The binder, an antibody Fv, covered a patch of strands and loops on a DUF2914 domain-containing protein from Cytophagales. Each structure here was modelled, and each binding outcome was computed from a model rather than measured.

Target: MTFEPTSQLLAFVLPMSFRKGDLTFSRATNARDEIHISVAPDTKPRHVVSTAQLAKGIWRVVLNWSDGRLQYHDEKEISVV

Starting design: VH: QVQLVQSGAEVKKPGSSVKVSCKASGGTSSIGQLSWVRQAPGQGLEWMGWINTNTDRTNYAQKFQGRVIITADESSNTAYMELNSLKSEDTAVYYCAKALDNEDGFNYDLNDLILAIWGQGTMVTVSS VL: DIVLTQTPLSLPVSLGDQASISCRSSQSLLQSNGNTYLHWYLQKPGQSPKLLIYKVSNRFSGVPDRFSGSGSGTDFTLKISRVEAEDLGVYFCSQTDIEVRITFGAGTKLELK

Predicted starting complex, target first:
């Protein structure tokens, strides 16, 4: 996952064969305030989501995805400015 | 029902600035997610930008970046749009429009702007 | 920037006709979450715009069922099964892009012959 704070975009690459994915944004100070975004298969491997409306501060970002047989996990901490 | 009531018409000289207000009233609604959209006489709609008072974020159309400032006063449920360095091409009706949110029975989608509630519009005329 | 091209720009009708309005985008509107953020508005003469259809095909509260939206990818259609006098005005499509910014189509004027 790559966070582009100037453009307010979070980008990630998934293999074209992935079946389902979920992106979760949670506050470092309060994990109960979670935002869930489904990630759907597309003709492009690069996926982009906006951080433009997220409150400023520190967010924990978790990407969970599956190829139908295995589950994969990636995480990053981002600072929305 | 939530209503958006805008300030009255204005006549401005080129090079000046205008500040249009948009007050949310009725029901339990706040400003929330609110856009400004303008329409020149006989022309289509042009989105200018939004403010989200729940997250303290703003976003502007590239064409207006540097000339428009959108603000809100949550205590009065009033949003403002200020457009600087006015030109005759800025003659238009200026609308505020509130996006759907959880108070409207929809889950809040941070990736979309569904402009469900519109103000009556404010005519701004720029002439010398 | 995503460009929305509406056709026709003017659509003369008689009351009771079917009407069909096209909105074509310069690129696919399908986003990474599977949503398509294409919306339709009606602006009647002398009035503010009003939301008709959101996310391609969902009628907003109070919108009659003679209005329907369809499409995917780059091609979208608004249909009116039987035009009534209160349906006259200018129809705009809009989209919300990945940067959470809006563009509108130029509008289609639905008017009497």
């Amino acid at each position: 996952m790559t966070f582009e704070p100037t453009s307010q975009l979070l980008a990630f690459v998934l293999p074209m064969s992935f079946r389902k994915g979920d992106l979760t944004f949670s506050r470092a100070t309060n994990a109960r305030d979670e935002i869930h975004i489904s990630v759907a298969p597309d003709t492009k491997p690069r996926h982009v989501v906006s951080t433009a409306q997220l409150a400023k501060g520190i967010w924990r970002v978790v990407l969970n995805w599956s190829d139908g047989r295995l589950q994969y996990h990636d995480e990053k901490e981002i600072s929305v400015v | 029902q939530v209503q958006l009531v805008q300030s009255g018409a204005e006549v401005k000289k080129p090079g000046s600035s205008v500040k249009v207000s948009c007050k949310a009233s009725g029901g339990t609604s706040s400003i929330g997610q609110l856009s400004w959209v303008r329409q020149a006489p006989g022309q289509g709609l042009e989105w200018m930008g939004w403010i989200n008072t729940n997250t303290d974020r703003t976003n502007y159309a590239q064409k207006f970046q540097g000339r428009v400032i959108i603000t809100a006063d949550e205590s009065s449920n009033t949003a403002y749009m200020e457009l600087n360095s006015l030109k005759s091409e800025d003659t238009a009706v200026y609308y505020c429009a509130k996006a759907l949110d959880n108070e409207d029975g929809f889950n809040y989608d941070l990736n979309d702007l569904i402009l469900a509630i519109w103000g009556q519009g404010t005519m701004v005329t720029v002439s010398s | 920037d995503i460009v929305l091209t509406q056709t026709p720009l003017s659509l003369p009708v008689s009351l009771g006709d079917q009407a069909s309005i096209s909105c074509r985008s310069s690129q696919s509107l399908l986003q990474s979450n599977g949503n398509t953020y294409l919306h339709w508005y009606l602006q009647k003469p002398g009035q503010s715009p009003k939301l008709l259809i959101y996310k391609v095909s969902n009628r907003f509260s109070g919108v009659p069922d003679r209005f329907s939206g369809s499409g995917s990818g780059t091609d979208f259609t608004l249909k009116i099964s039987r035009v009534e006098a209160e349906d006259l005005g200018v129809y705009f499509c809009s989209q919300t892009d990945i940067e959470v910014r809006i563009t509108f189509g130029a509008g289609t004027k639905l008017e009497l012959k």

Numbering is sequential along each chain. Binder residues are marked VH or VL, and unmarked residues belong to the target. Initially, VH surrounded the loop bearing Gln53, while VL lay against Ala40, His47 and Val48. Each variant was compared with its parent, the best design up to then.

## Variant 1

In terms of binding, VH Thr55Arg, VH Arg57Trp and VL Asn33Arg together were a large predicted step backward. In the parent, VH Thr55 and VH Arg57 hydrogen-bonded to the backbone from Ala52 to Leu54, while VL Asn33 only grazed the target. The variant could not be placed reliably, and no single mutation could be blamed.

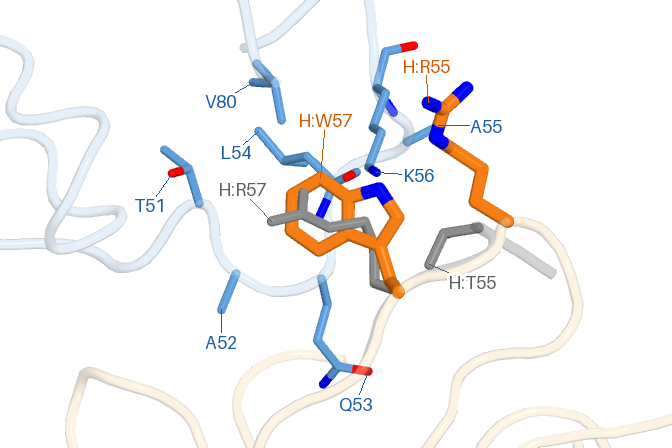
VH Arg57Trp and Thr55Arg, overlaid on the parent's pose near Ala52 to Lys56, with old side chains gray, new ones orange and target residues blue. The close-ups each come from a single predicted structure, whose polar contacts are dashed; some don't hold up in repeat predictions, and the text doesn't count them.

## Variant 2

Relative to the parent, VH Asn111Gln strengthened the predicted association. In CDR-H3, asparagine had only brushed Ile37 and Ser50, whereas glutamine lay against Ser50 and hydrogen-bonded to its backbone. The extra methylene probably brought the amide within reach. VH Leu110 lost contact with Ile35, but this variant became the parent.

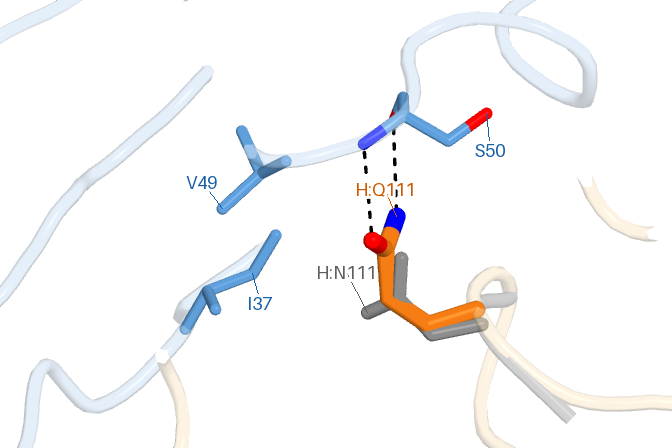
VH Asn111Gln with Ile37, Val49 and Ser50.

## Variant 3

The CDR-L1 mutation VL Ser32Lys greatly weakened predicted binding. Lysine kept the backbone hydrogen bond with Ala40 and added a salt bridge to Asp42, but lost serine's bond to the Val48 backbone. VH Arg57 also let go of Gln8 and Ala52. The new charge pair apparently could not replace a small, well-placed hydroxyl.

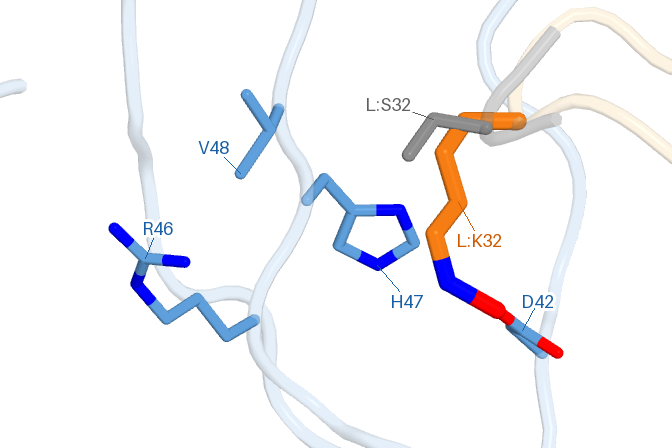
VL Ser32Lys with Asp42, His47 and Val48.

## Variant 4

For binding, VL Ser32Leu was a major predicted setback. Leucine added nonpolar contacts with Phe12, Val39 and Val49, while VL Ile98 lost Val49. Like lysine, it gave up the Val48 hydrogen bond, suggesting that this bond mattered more than extra packing.

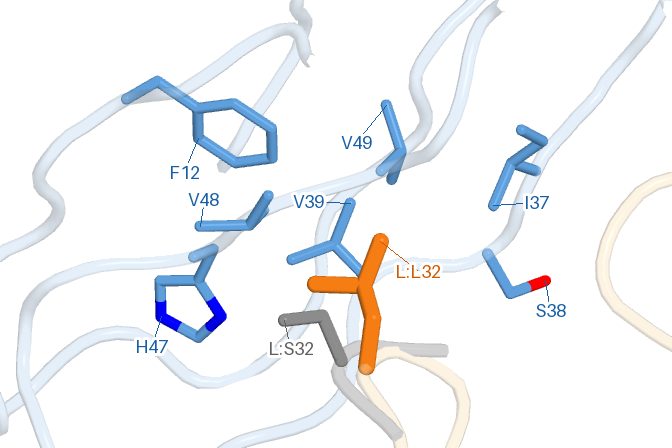
VL Ser32Leu with Phe12, Val39 and His47 to Val49.

## Variant 5

Compared with the parent, VH Asp109Trp weakened the modelled association. Aspartate had skimmed Gln53; tryptophan bonded to it through the backbone, and VH Leu110 gained hydrophobic contacts. However, VH Gln111 lost its packing against Ser50 and VH Arg57 its bond to Ala52, so the bulky ring may have unsettled the interface.

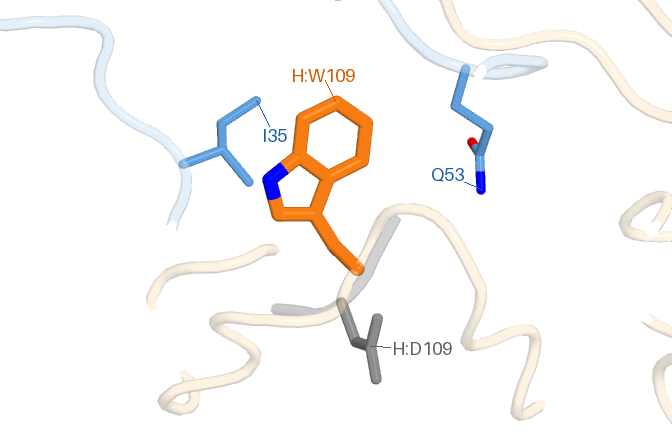
VH Asp109Trp with Ile35 and Gln53.

## Variant 6

In CDR-H2, VH Arg57Asn sharply reduced predicted binding. Asparagine retained the bonds to the Ala52 and Leu54 backbone, but not arginine's bond to Gln8 or its packing along Gln53, Leu54 and Lys56. VH Thr55 also lost hold of Gln53. Arginine's length thus seemed to matter alongside its polar tip.

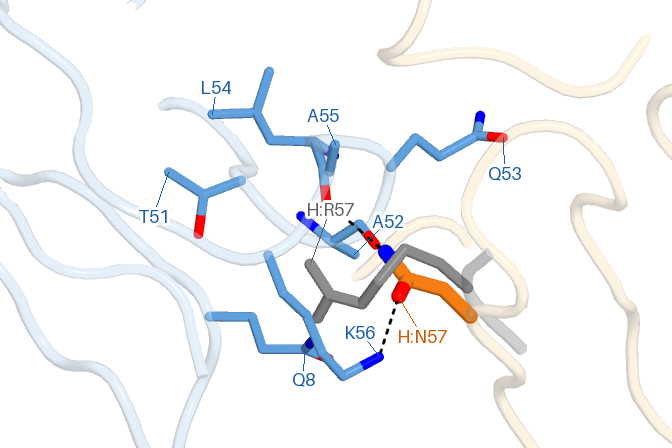
VH Arg57Asn with Gln8 and Ala52 to Lys56.

## Variant 7

In binding terms, VH Thr55Met was a predicted step down. Methionine extended the packing to Leu54 and Trp59 but lacked threonine's hydroxyl, forfeiting the bond to the Gln53 backbone. Nearby, VH Arg57 lost its bonds to Gln8 and Ala52.

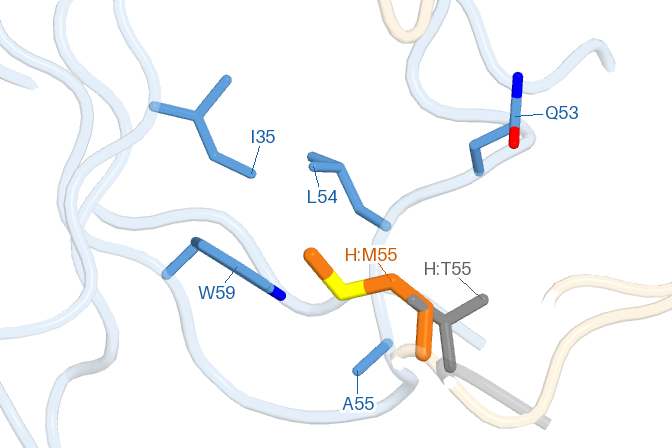
VH Thr55Met with Gln53 to Ala55 and Trp59.

## Variant 8

Against the parent, VH Thr55Tyr loosened the predicted association. Tyrosine rested against Gln53, Leu54 and Ala55, but did not reproduce the Gln53 backbone bond. Here VH Arg57 kept its contacts, pointing to that missing bond as the likely cost shared with methionine.

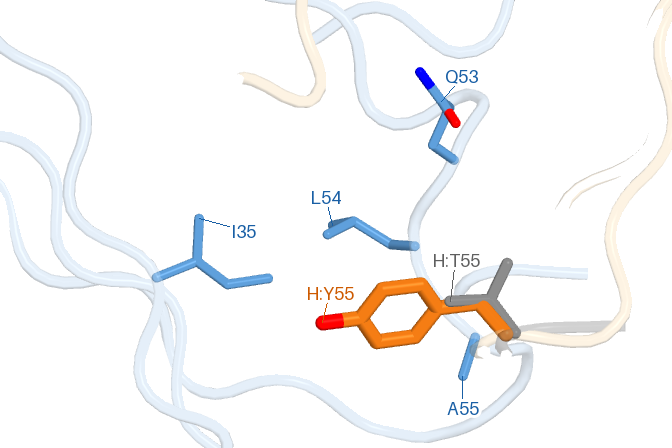
VH Thr55Tyr with Gln53, Leu54 and Ala55.

## Variant 9

Together, VH Ser29Asn, VH Gln33Arg and VL Ile98Val strengthened predicted binding. VH position 29 still had no lasting contact, and VH Arg33 hydrogen-bonded to Gln53 as glutamine had. VL Val98 kept Val48 and exchanged Val49 for Leu9. Elsewhere, the VH Asp112 backbone bonded to Gln53, VL Ser32 bonded to His47, and VL Glu99 met Leu9. The credit could not be divided, and all three mutations were carried forward.

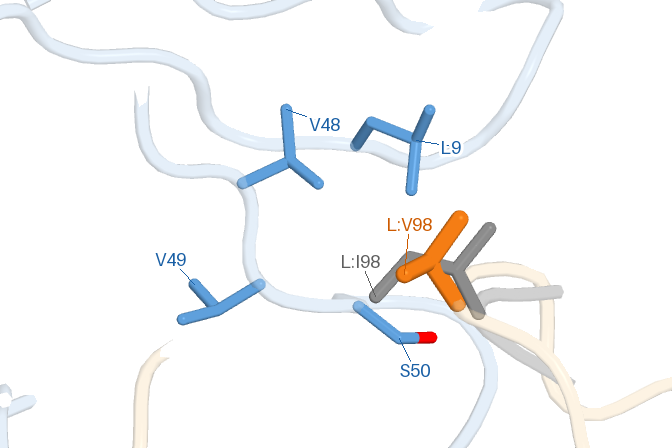
VL Ile98Val with Leu9, Val48 and Val49.

## Variant 10

For predicted binding, VL Asn33Asp was neither a gain nor a loss. Both side chains merely brushed Ile37, Ser38 and Ala40, so the added charge apparently found little to attract or repel. The parent was kept.

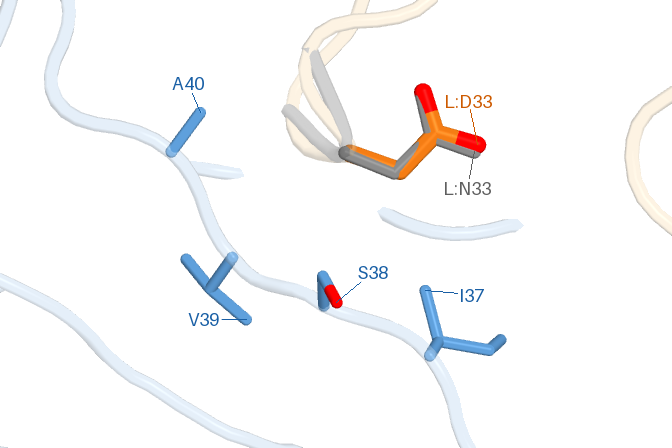
VL Asn33Asp with Ile37 to Ala40.

## Variant 11

Relative to the parent, VH Asn52Val, VH Arg57Ser and VL Leu30Phe greatly weakened the computed association. VH Val52 touched Gln53 without asparagine's hydrogen bond, and VH Ser57 scarcely reached the loop that arginine had held. VL Phe30 made fuller contact with Asp42. The polar losses were plausible causes, though neither was isolated here.

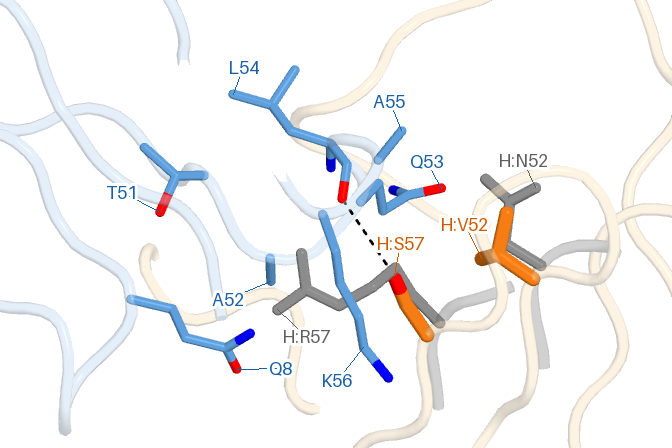
VH Arg57Ser and Asn52Val with Gln8 and Ala52 to Lys56.

## Variant 12

The CDR-H2 mutation VH Trp50Leu severely weakened predicted binding. Tryptophan had lain against Ala52 and Gln53, and with leucine the model found no dependable arrangement. The broad indole probably supported this loop in a way the smaller side chain could not.

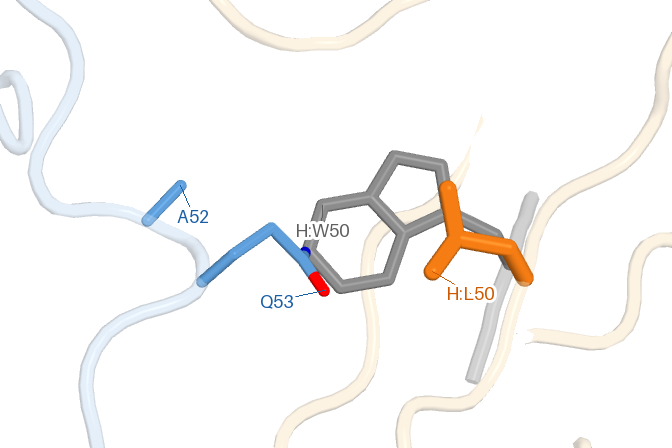
VH Trp50Leu with Ala52 and Gln53.

## Variant 13

In terms of binding, VH Arg57His, VH Asp109Thr and VL Glu99Ile were a large predicted step backward. The replaced residues had respectively held the Gln53 loop, skimmed Gln53 and touched Leu9. The variant's placement was too uncertain to assign new contacts, although the result agreed with other losses of VH Arg57.

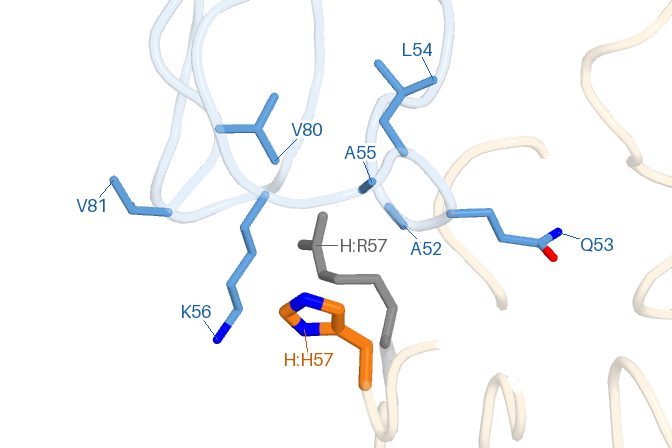
VH Arg57His, overlaid on the parent's pose near Ala52 to Lys56.

## Variant 14

Compared with the parent, VH Trp50His, VH Leu110Trp and VL Asn33Leu left the predicted association much weaker. Both original VH residues had pressed against Gln53, while VL Asn33 was peripheral. No trustworthy complex emerged. Losing VH Trp50 might have sufficed, leaving the other mutations' effects unknown.

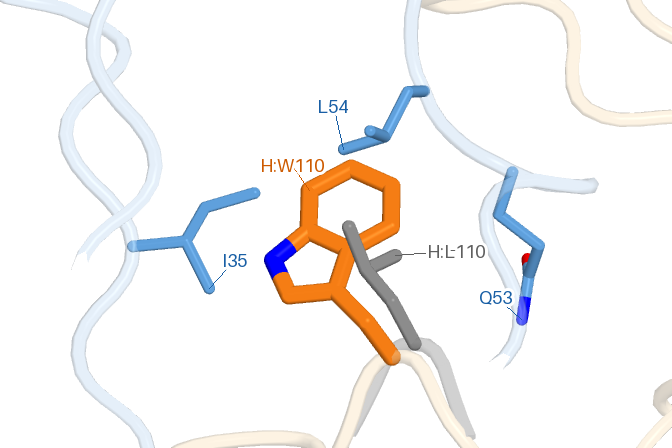
VH Leu110Trp with Ile35, Gln53 and Leu54.

## Variant 15

In CDR-L3, VL Glu99Tyr strengthened predicted binding. Both residues lay against Leu9, so the contacts alone did not explain the gain. An aromatic ring may suit that nonpolar neighbour better than a carboxylate does. This variant became the parent.

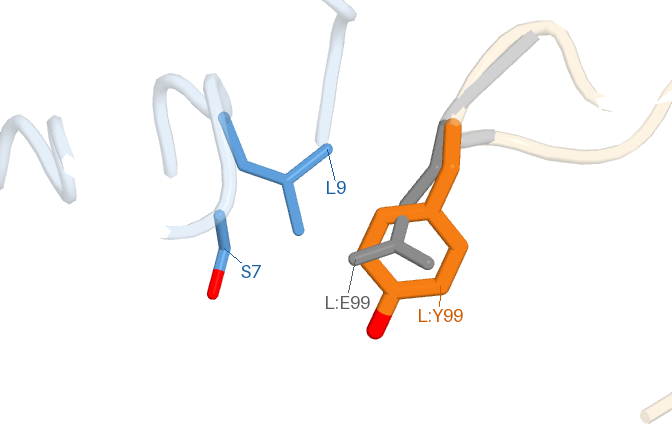
VL Glu99Tyr with Ser7 and Leu9.

## Variant 16

For binding, VH Gln111His was a predicted step back. Histidine kept Val49 and Ser50 and added Ile37, but lost the Ser50 backbone bond, while VH Arg33 lost its bond to Gln53. Like the original asparagine, the ring seemed unable to place a polar group where glutamine did.

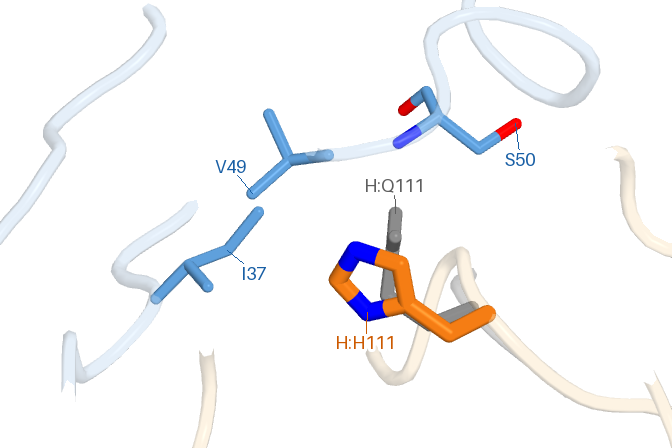
VH Gln111His with Ile37, Val49 and Ser50.

## Variant 17

Against the parent, VH Arg57Gly greatly weakened the modelled association. With no side chain, the position lost all lasting contact with the target. VH Thr55 again lost its Gln53 backbone bond, as in the asparagine variant, suggesting that arginine also steadied this neighbour.

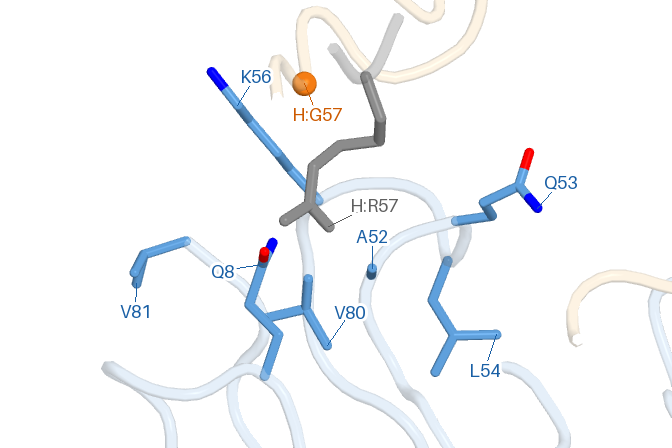
VH Arg57Gly with Gln8, Gln53, Leu54 and Lys56.

## Variant 18

The CDR-L1 mutation VL Asn33Ser left predicted binding essentially unchanged. Serine grazed Ile37, Ser38 and Ala40 just as asparagine had. VH Arg57 lost its bond to Gln8, so that bond alone seemed dispensable. The parent was retained.

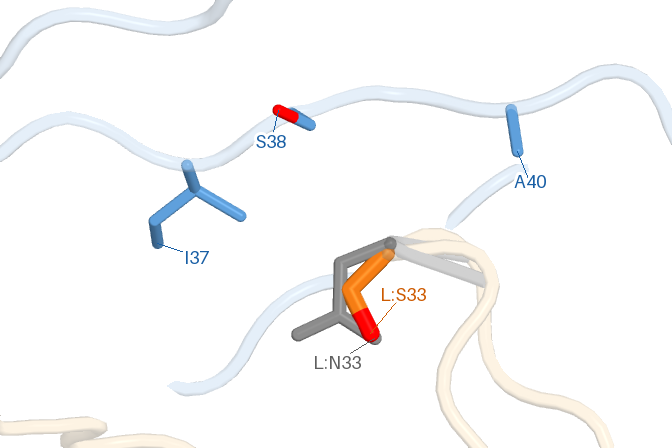
VL Asn33Ser with Ile37, Ser38 and Ala40.

## The resulting design

Variant 15 was the best overall, carrying VH Ser29Asn, Gln33Arg and Asn111Gln with VL Ile98Val and Glu99Tyr. Its interface was modelled with confidence, and its predicted binding was far better than the starting design's.

Final design: VH: QVQLVQSGAEVKKPGSSVKVSCKASGGTNSIGRLSWVRQAPGQGLEWMGWINTNTDRTNYAQKFQGRVIITADESSNTAYMELNSLKSEDTAVYYCAKALDNEDGFNYDLQDLILAIWGQGTMVTVSS VL: DIVLTQTPLSLPVSLGDQASISCRSSQSLLQSNGNTYLHWYLQKPGQSPKLLIYKVSNRFSGVPDRFSGSGSGTDFTLKISRVEAEDLGVYFCSQTDVYVRITFGAGTKLELK

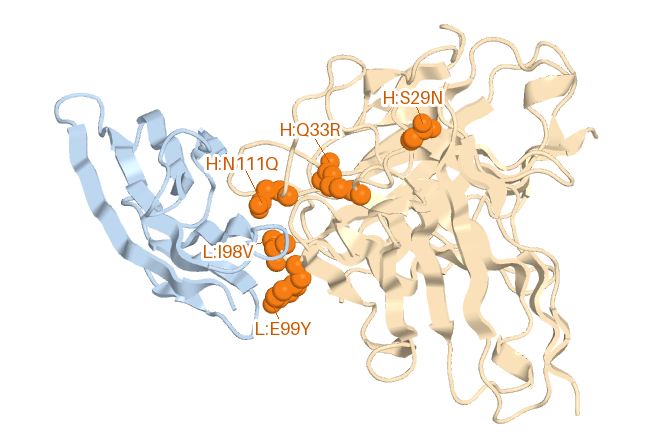
The whole final complex, with the target pale blue, the binder pale orange and the changed side chains as orange spheres.

The predictions favored a binder that enclosed Gln53 and hydrogen-bonded to the target's exposed backbone. That meant a long arginine at VH 57 for Leu54, a short hydroxyl at VH 55 for Gln53, a glutamine at VH 111 for Ser50 and a serine at VL 32 for Val48. VH Trp50 supplied a broad aromatic support, while VH Arg33, Asn52, Leu110 and Asp112 completed the contacts around Gln53. Beside Leu9, tyrosine was preferred to glutamate at VL 99, and VL 33 tolerated small polar alternatives.

The predictions disfavored shortening VH Arg57, shrinking VH Trp50 or placing tryptophan at VH 109. They also consistently penalized giving up a hydrogen bond to the target's backbone at VH 55, VH 111 or VL 32 for extra packing or a salt bridge.